User: The target is an ArsR/SmtB family transcription factor from Thiolapillus sp.

Target sequence: MRDEHACVYYSINLTNNRADVEVRMSVGNFKKALFAQFARVAKALSNGHRLELLEFLVQSERSVDALAKLSGLSVANTSQHLQQLRQAGLVRSRKEGQKVIYRISGNDVPPLLNAVREVAERHLADVQQLIQSYLTVKDNLEPLPAEELL

Starting minibinder: MSPDEKEEVALQQENLVAGLLLGVFKRGFKNTKDEDAKYYLRMFEYYHRMFSAVLAELEAAPSEALRKKARRVLRRSNYYKIKAGRKYRAAQ

Predicted complex (target, then binder):
């Protein structure tokens, strides 16, 4: 078994320069390939519809038809987004009769989505503007009864 | 979609937004000393969890009784959402 910490390790080749070049190219190829895989996951998250679909799937597994209704997208468009999420390893699917049911791939997906939201809330002024506007509109449109009348 | 199905979709969309706002308020009130804000947040979270449970039952087996229950719980969740929202806006 290779030592995982040695994946970026260089060794000195005292006999010739070809083996040293081959080791550096191997480490460089590994690094590029690894970050490309990380980027696949991030790219799948770079769409508001896909983020929304993931949030519904965090709540429960759902059919493609149900997700289309919830997101307001066509079934075809929803299916395309779900396939992109599946290719990135964020969701899994199964057939249940004539339906295709999607679910999040694991318990590490909800914390990832929370991190995206937290970064956006803390660092994007437009997100704070959207939150303020939404809360103002809801307060103005929904007069509250006295608490005892709930 | 039928009117009942349209309502159920709208309830699910409300629940999604409420969950996002719950996270926003928890982060915004992390270090607050405002006891009213903390109370409104606790109550908002309580009714949001109840609303989520009712919606799970409704999705599994739609019925008018469950739609009525969802509306009742949503009204209470919205009350505390708006109260917590006022505190959040004031603190920003």
């Amino acid at each position: 078994m290779r030592d995982e910490h040695a994946c970026v390790y260089y060794s000195i080749n005292l006999t010739n320069n070809r083996a040293d070049v081959e080791v550096r190219m191997s480490v460089g190829n590994f690094k590029k390939a690894l970050f490309a895989q990380f980027a696949r996951v991030a790219k799948a998250l770079s769409n508001g519809h896909r983020l929304e679909l993931l949030e519904f799937l965090v709540q429960s597994e759902r059919s493609v038809d149900a997700l289309a209704k919830l997101s307001g997208l066509s079934v075809a468009n929803t299916s395309q987004h779900l396939q992109q999420l599946r290719q990135a390893g964020l969701v899994r699917s199964r057939k249940e009769g004539q339906k295709v049911i999607y679910r999040i791939s694991g318990n590490d997906v909800p914390p990832l989505l929370n991190a995206v939201r937290e970064v956006a809330e803390r660092h994007l002024a437009d997100v704070q503007q959207l939150i303020q506007s939404y809360l103002t509109v809801k307060d103005n449109l929904e007069p509250l009864p006295a608490e005892e009348l709930l | 979609m039928s009117p009942d199905e349209k309502e159920e979709v709208a309830l699910q969309q409300e629940n999604l937004v409420a969950g996002l706002l719950l996270g926003v308020f928890k982060r915004g009130f992390k270090n607050t000393k405002d006891e009213d804000a903390k109370y409104y947040l606790r109550m908002f979270e309580y009714y949001h969890r109840m609303f989520s449970a009712v919606l799970a039952e409704l999705e599994a087996a739609p019925s008018e009784a469950l739609r009525k229950k969802a509306r009742r719980v949503l009204r209470r969740s919205n009350y505390y959402k708006i109260k917590a929202g006022r505190k959040y806006r004031a603190a920003q």

Advisor: Every structure and outcome here is a computed prediction, with no experiment to confirm it.

User: Would you keep the binder's R86E variant or drop it?

Advisor: Drop it; predicted binding suffers. In helix 3, R86 lies against the target's D139 and forms a salt bridge with it. Glutamate makes no lasting contact and is probably repelled by that aspartate. The binder's Y39 and Y79 also lose touch with target E147. The starting design remains the reference, the best so far.

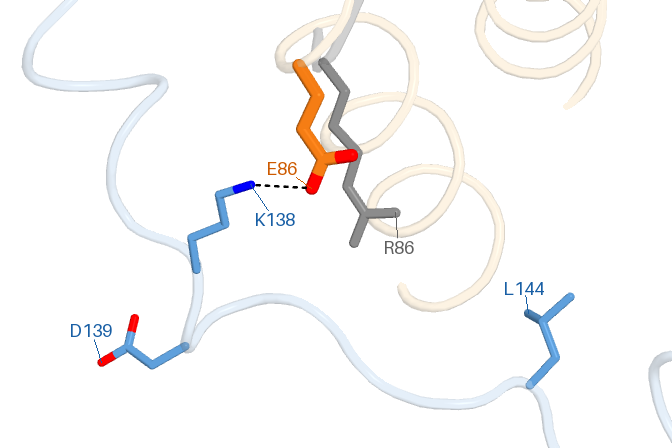
R86E with target K138, D139 and L144, showing the old side chain in gray, the new in orange and target residues in blue. These views use one predicted model apiece and draw its polar contacts as dashes; a bond that most other predictions lack is treated as absent in the text.

User: Does Q13F sacrifice binding strength?

Advisor: Yes, modelled strength falls. Q13, in helix 1, hydrogen-bonds to the backbone of target L70. Phenylalanine cannot make that bond and rests on target F56 instead, apparently too little compensation.

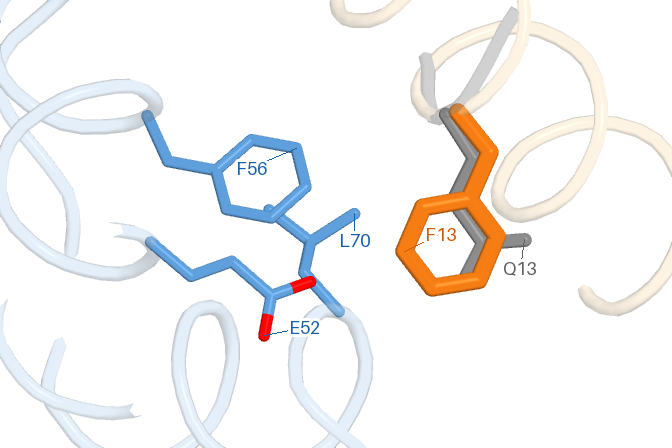
Q13F with target E52, F56 and L70.

User: Does Y46H give better affinity than the reference has?

Advisor: No, predicted affinity is about equal, so the swap is not carried forward. Neither ring makes sustained contact with the target from this helix 2 position, which likely explains the indifference.

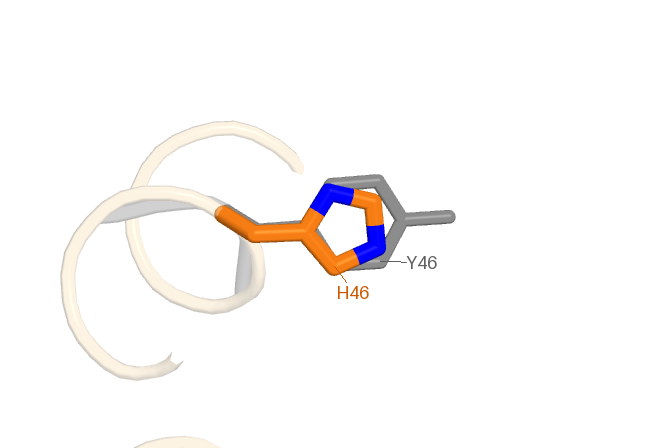
Y46H, with no target residue near enough to draw.

User: Would you keep E59Q or drop it?

Advisor: Either way, computed binding doesn't shift, and the reference stands. The binder's E59, in helix 2, forms a salt bridge with target R62. Glutamine hydrogen-bonds to target S60 and R62, and binder Q12 gains a hydrogen bond to that same arginine. These bonds may offset the lost charge pair.

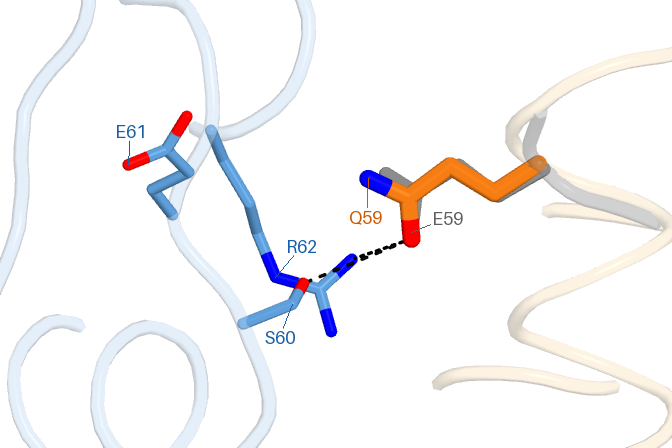
E59Q with target S60, E61 and R62.

User: Does M1L cost binding strength?

Advisor: No, strength is predicted to hold, though without a gain the reference stays. At the binder's N-terminus, methionine and leucine both lean on target K69, so one hydrophobic chain seems to stand in for the other.

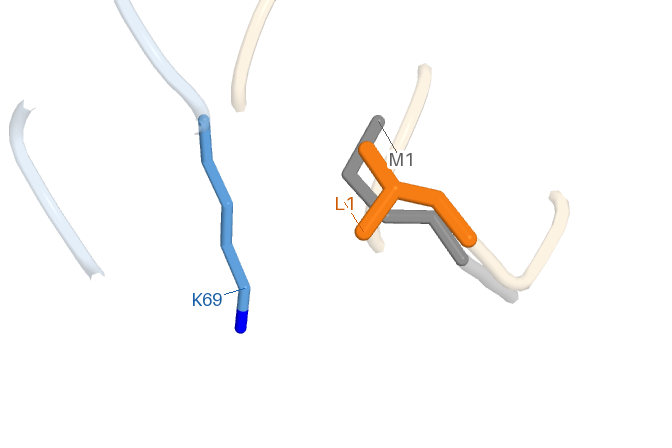
M1L beside target K69.

User: Does Y79F improve on the reference's affinity?

Advisor: No, expected affinity is much the same, and tyrosine stays. This helix 3 ring sits against target L144, E147 and L150. Phenylalanine keeps both leucines and trades target E147 for P145, suggesting that the ring matters more than its hydroxyl.

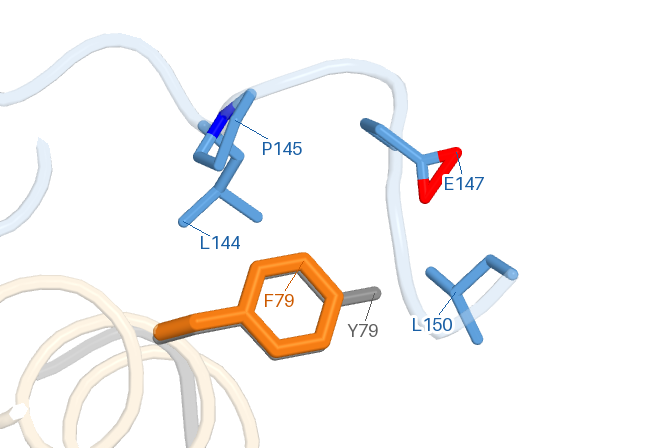
Y79F with target L144, P145, E147 and L150.

User: Is L16I one to keep or drop?

Advisor: Drop it; modelled binding weakens. In helix 1, L16 nestles against target E55 and F56. Isoleucine retains both and adds target Q59, so the local contacts don't explain the decline. Its branch near the backbone may suit the helix less well.

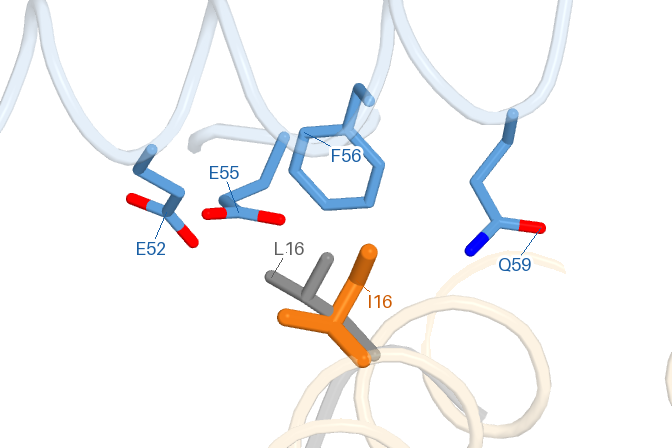
L16I with target E52, E55, F56 and Q59.

User: Does E5Y give up binding strength?

Advisor: Yes, predicted strength drops. E5, early in helix 1, only grazes target K69, while tyrosine settles against it. Glutamate may offer an attraction to the lysine at a distance that the added packing cannot replace.

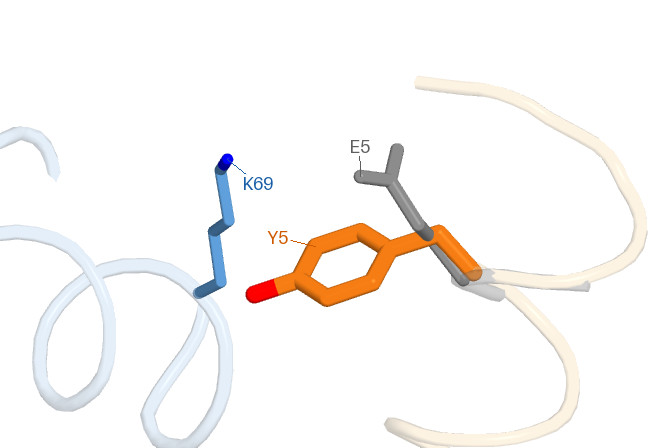
E5Y beside target K69.

User: Does F25Y offer better affinity than the reference?

Advisor: No, computed affinity is poorer. Both rings meet target L135 from helix 1, so that contact gives no explanation. A polar hydroxyl may be costly in these hydrophobic surroundings.

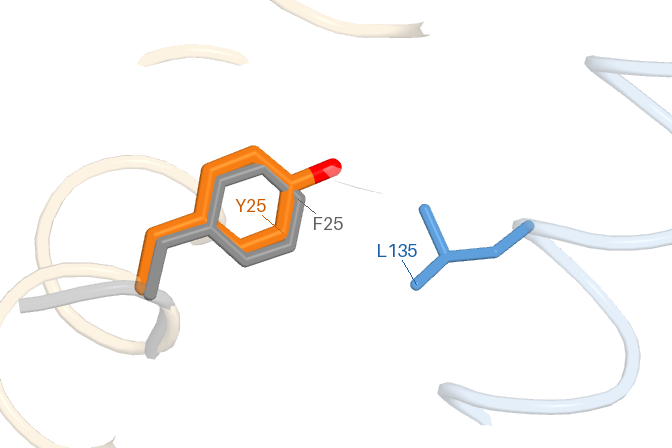
F25Y beside target L135.

User: Would you keep or drop Q12I?

Advisor: Either way; predicted binding is level, so the reference is unchanged. Q12, in helix 1, touches target L70. Isoleucine preserves that contact and reaches target F56 too, but the extra hydrophobic packing brings no evident benefit.

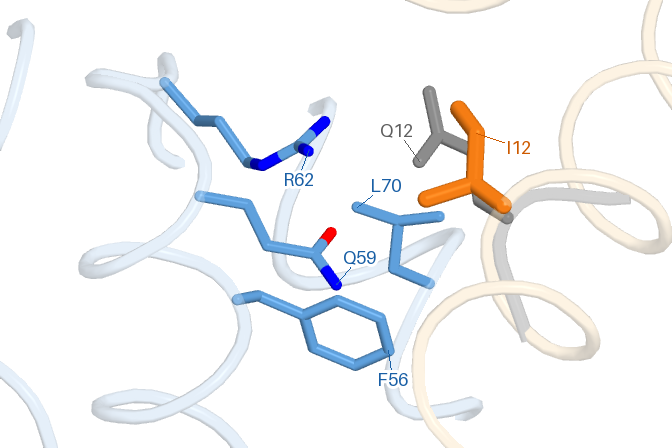
Q12I with target F56, Q59, R62 and L70.

User: Does N15Q sacrifice any strength?

Advisor: Yes, binding is expected to weaken. N15, in helix 1, scarcely reaches target Q59, whereas the longer glutamine hydrogen-bonds to it. Elsewhere, binder V24 parts from target E121, and binder Y88 from target I131. The new bond may not repay the cost of pinning down a more flexible side chain.

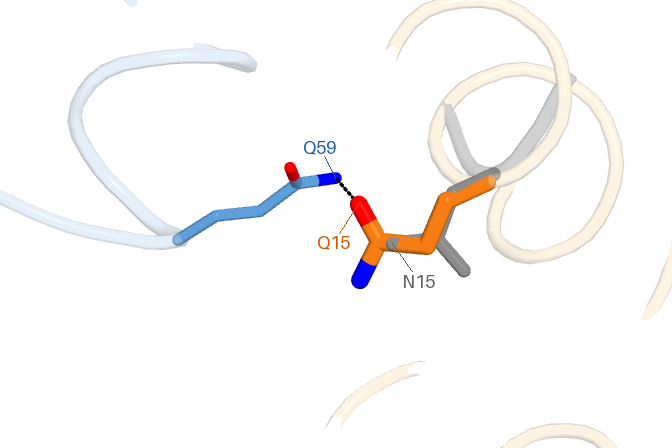
N15Q beside target Q59.

User: Does V24I have better affinity than the reference?

Advisor: No, modelled affinity is lower. Both side chains contact target E121 and I131 from helix 1, leaving the cause unclear. There may be little room for anything larger than valine.

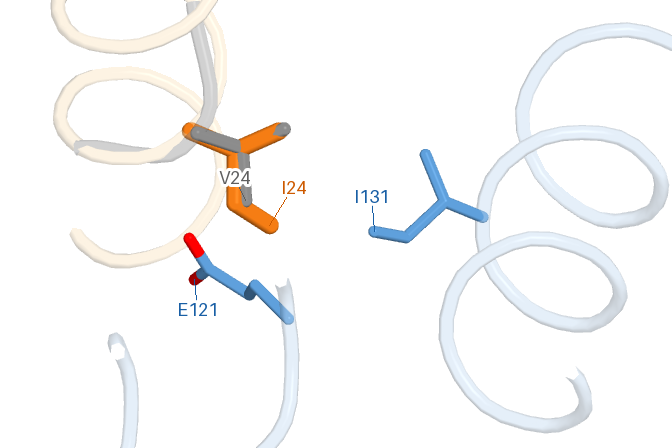
V24I with target E121 and I131.

User: Would you keep the Y88W variant or drop it?

Advisor: Keep it; predicted binding improves, and this becomes the reference. In helix 3, Y88 hydrogen-bonds to target Q128 and touches target I131. Tryptophan gives up the bond but spreads across target I131, Q132 and L135. Its broader ring probably covers this largely hydrophobic patch better, even though binder R89 and Q92 lose packing against target T136 and Q132, respectively.

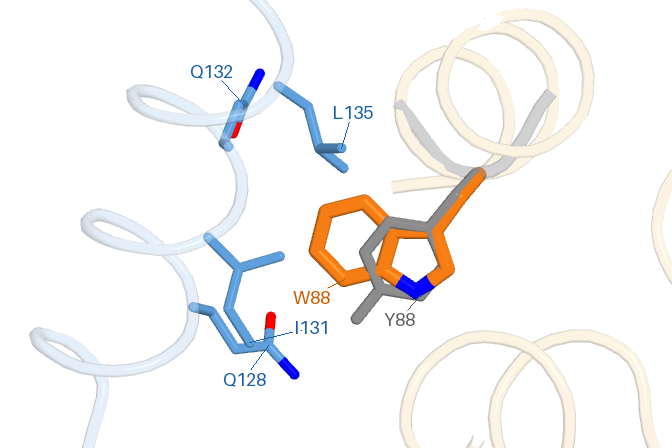
Y88W with target Q128, I131, Q132 and L135.

User: With Y88W in place, does M1Q cost binding strength?

Advisor: No, computed strength is preserved, and the reference retains methionine. Glutamine loses the terminal contact with target K69. Together with M1L, this suggests that the contact contributes little.

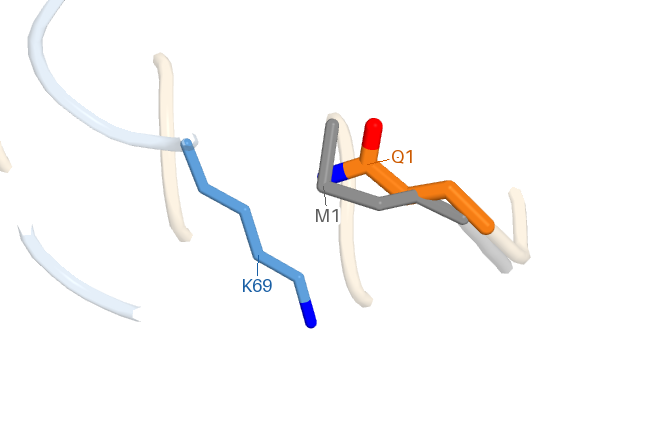
M1Q with target K69.

User: Does E5K bring better affinity than the reference has?

Advisor: No, predicted affinity is poorer. E5 just brushes target K69, and lysine finds no stable partner. With tyrosine also faring worse here, the likely common cause is the loss of a negative charge near the target's lysine.

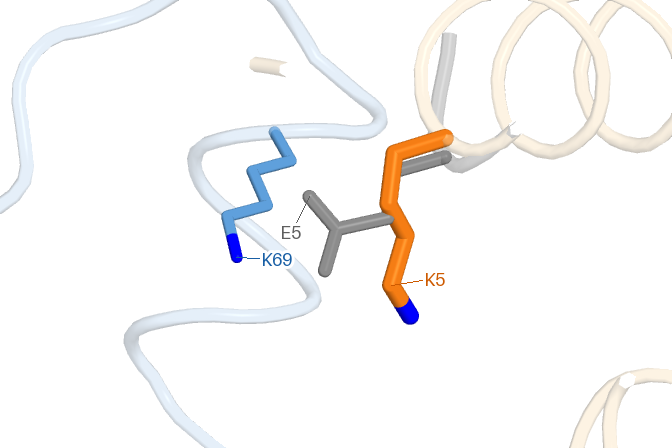
E5K with target K69.

User: Would you keep K81L or drop it?

Advisor: Keep it; modelled binding improves, and it joins Y88W in the reference. K81, in helix 3, holds a positive charge close to the target's K138. Leucine packs against that lysine instead, and binder I82 now does too. The swap plausibly relieves repulsion while giving the lysine's hydrocarbon stem a nonpolar neighbor.

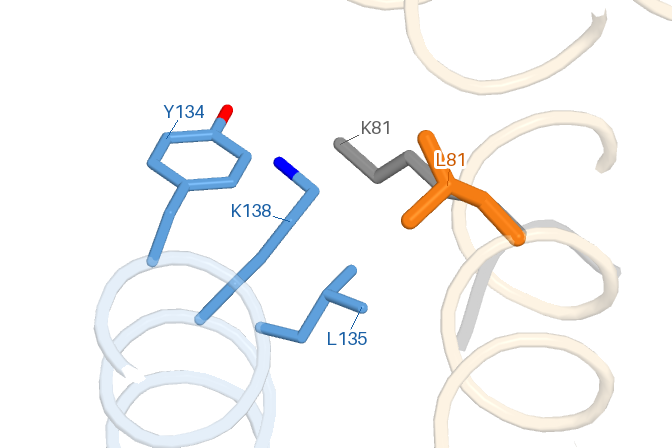
K81L with target Y134, L135 and K138.

User: Which design comes out best overall?

Advisor: Y88W+K81L, which is predicted to bind far better than the start, with a confidently modelled interface.

Its sequence: MSPDEKEEVALQQENLVAGLLLGVFKRGFKNTKDEDAKYYLRMFEYYHRMFSAVLAELEAAPSEALRKKARRVLRRSNYYLIKAGRKWRAAQ

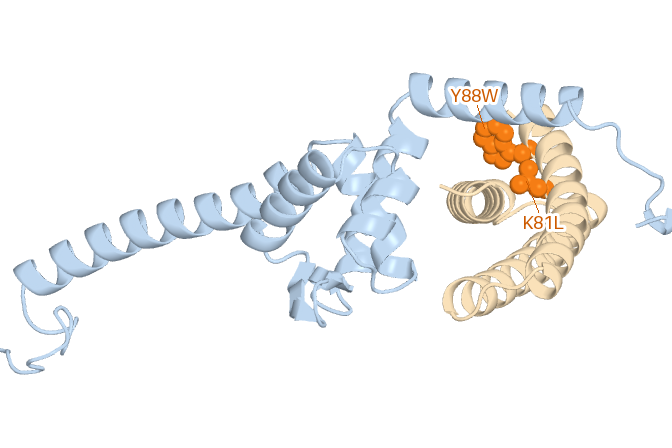
The whole final complex, with the target pale blue, the binder pale orange and the Y88W+K81L side chains as orange spheres.

User: What does this target want from a binder?

Advisor: On binder helix 3, the predictions favor a broad aromatic at 88 over target I131, Q132 and L135, a nonpolar side chain at 81 beside target K138, and arginine at 86 facing target D139. Either tyrosine or phenylalanine serves at 79, against target L144 and L150.

On helix 1, they favor glutamate at 5 near target K69 and a hydrogen-bond donor at 13 for the backbone of target L70. Binder L16, V24 and F25 supply hydrophobic packing, and even the close substitutes tried there fare worse, as does lengthening binder N15. Binder positions 1, 12, 46 and 59 tolerate the swaps tried.

The predictions argue against placing like charges beside target K138 or D139, removing the acid near target K69, or assuming that an added contact means tighter binding.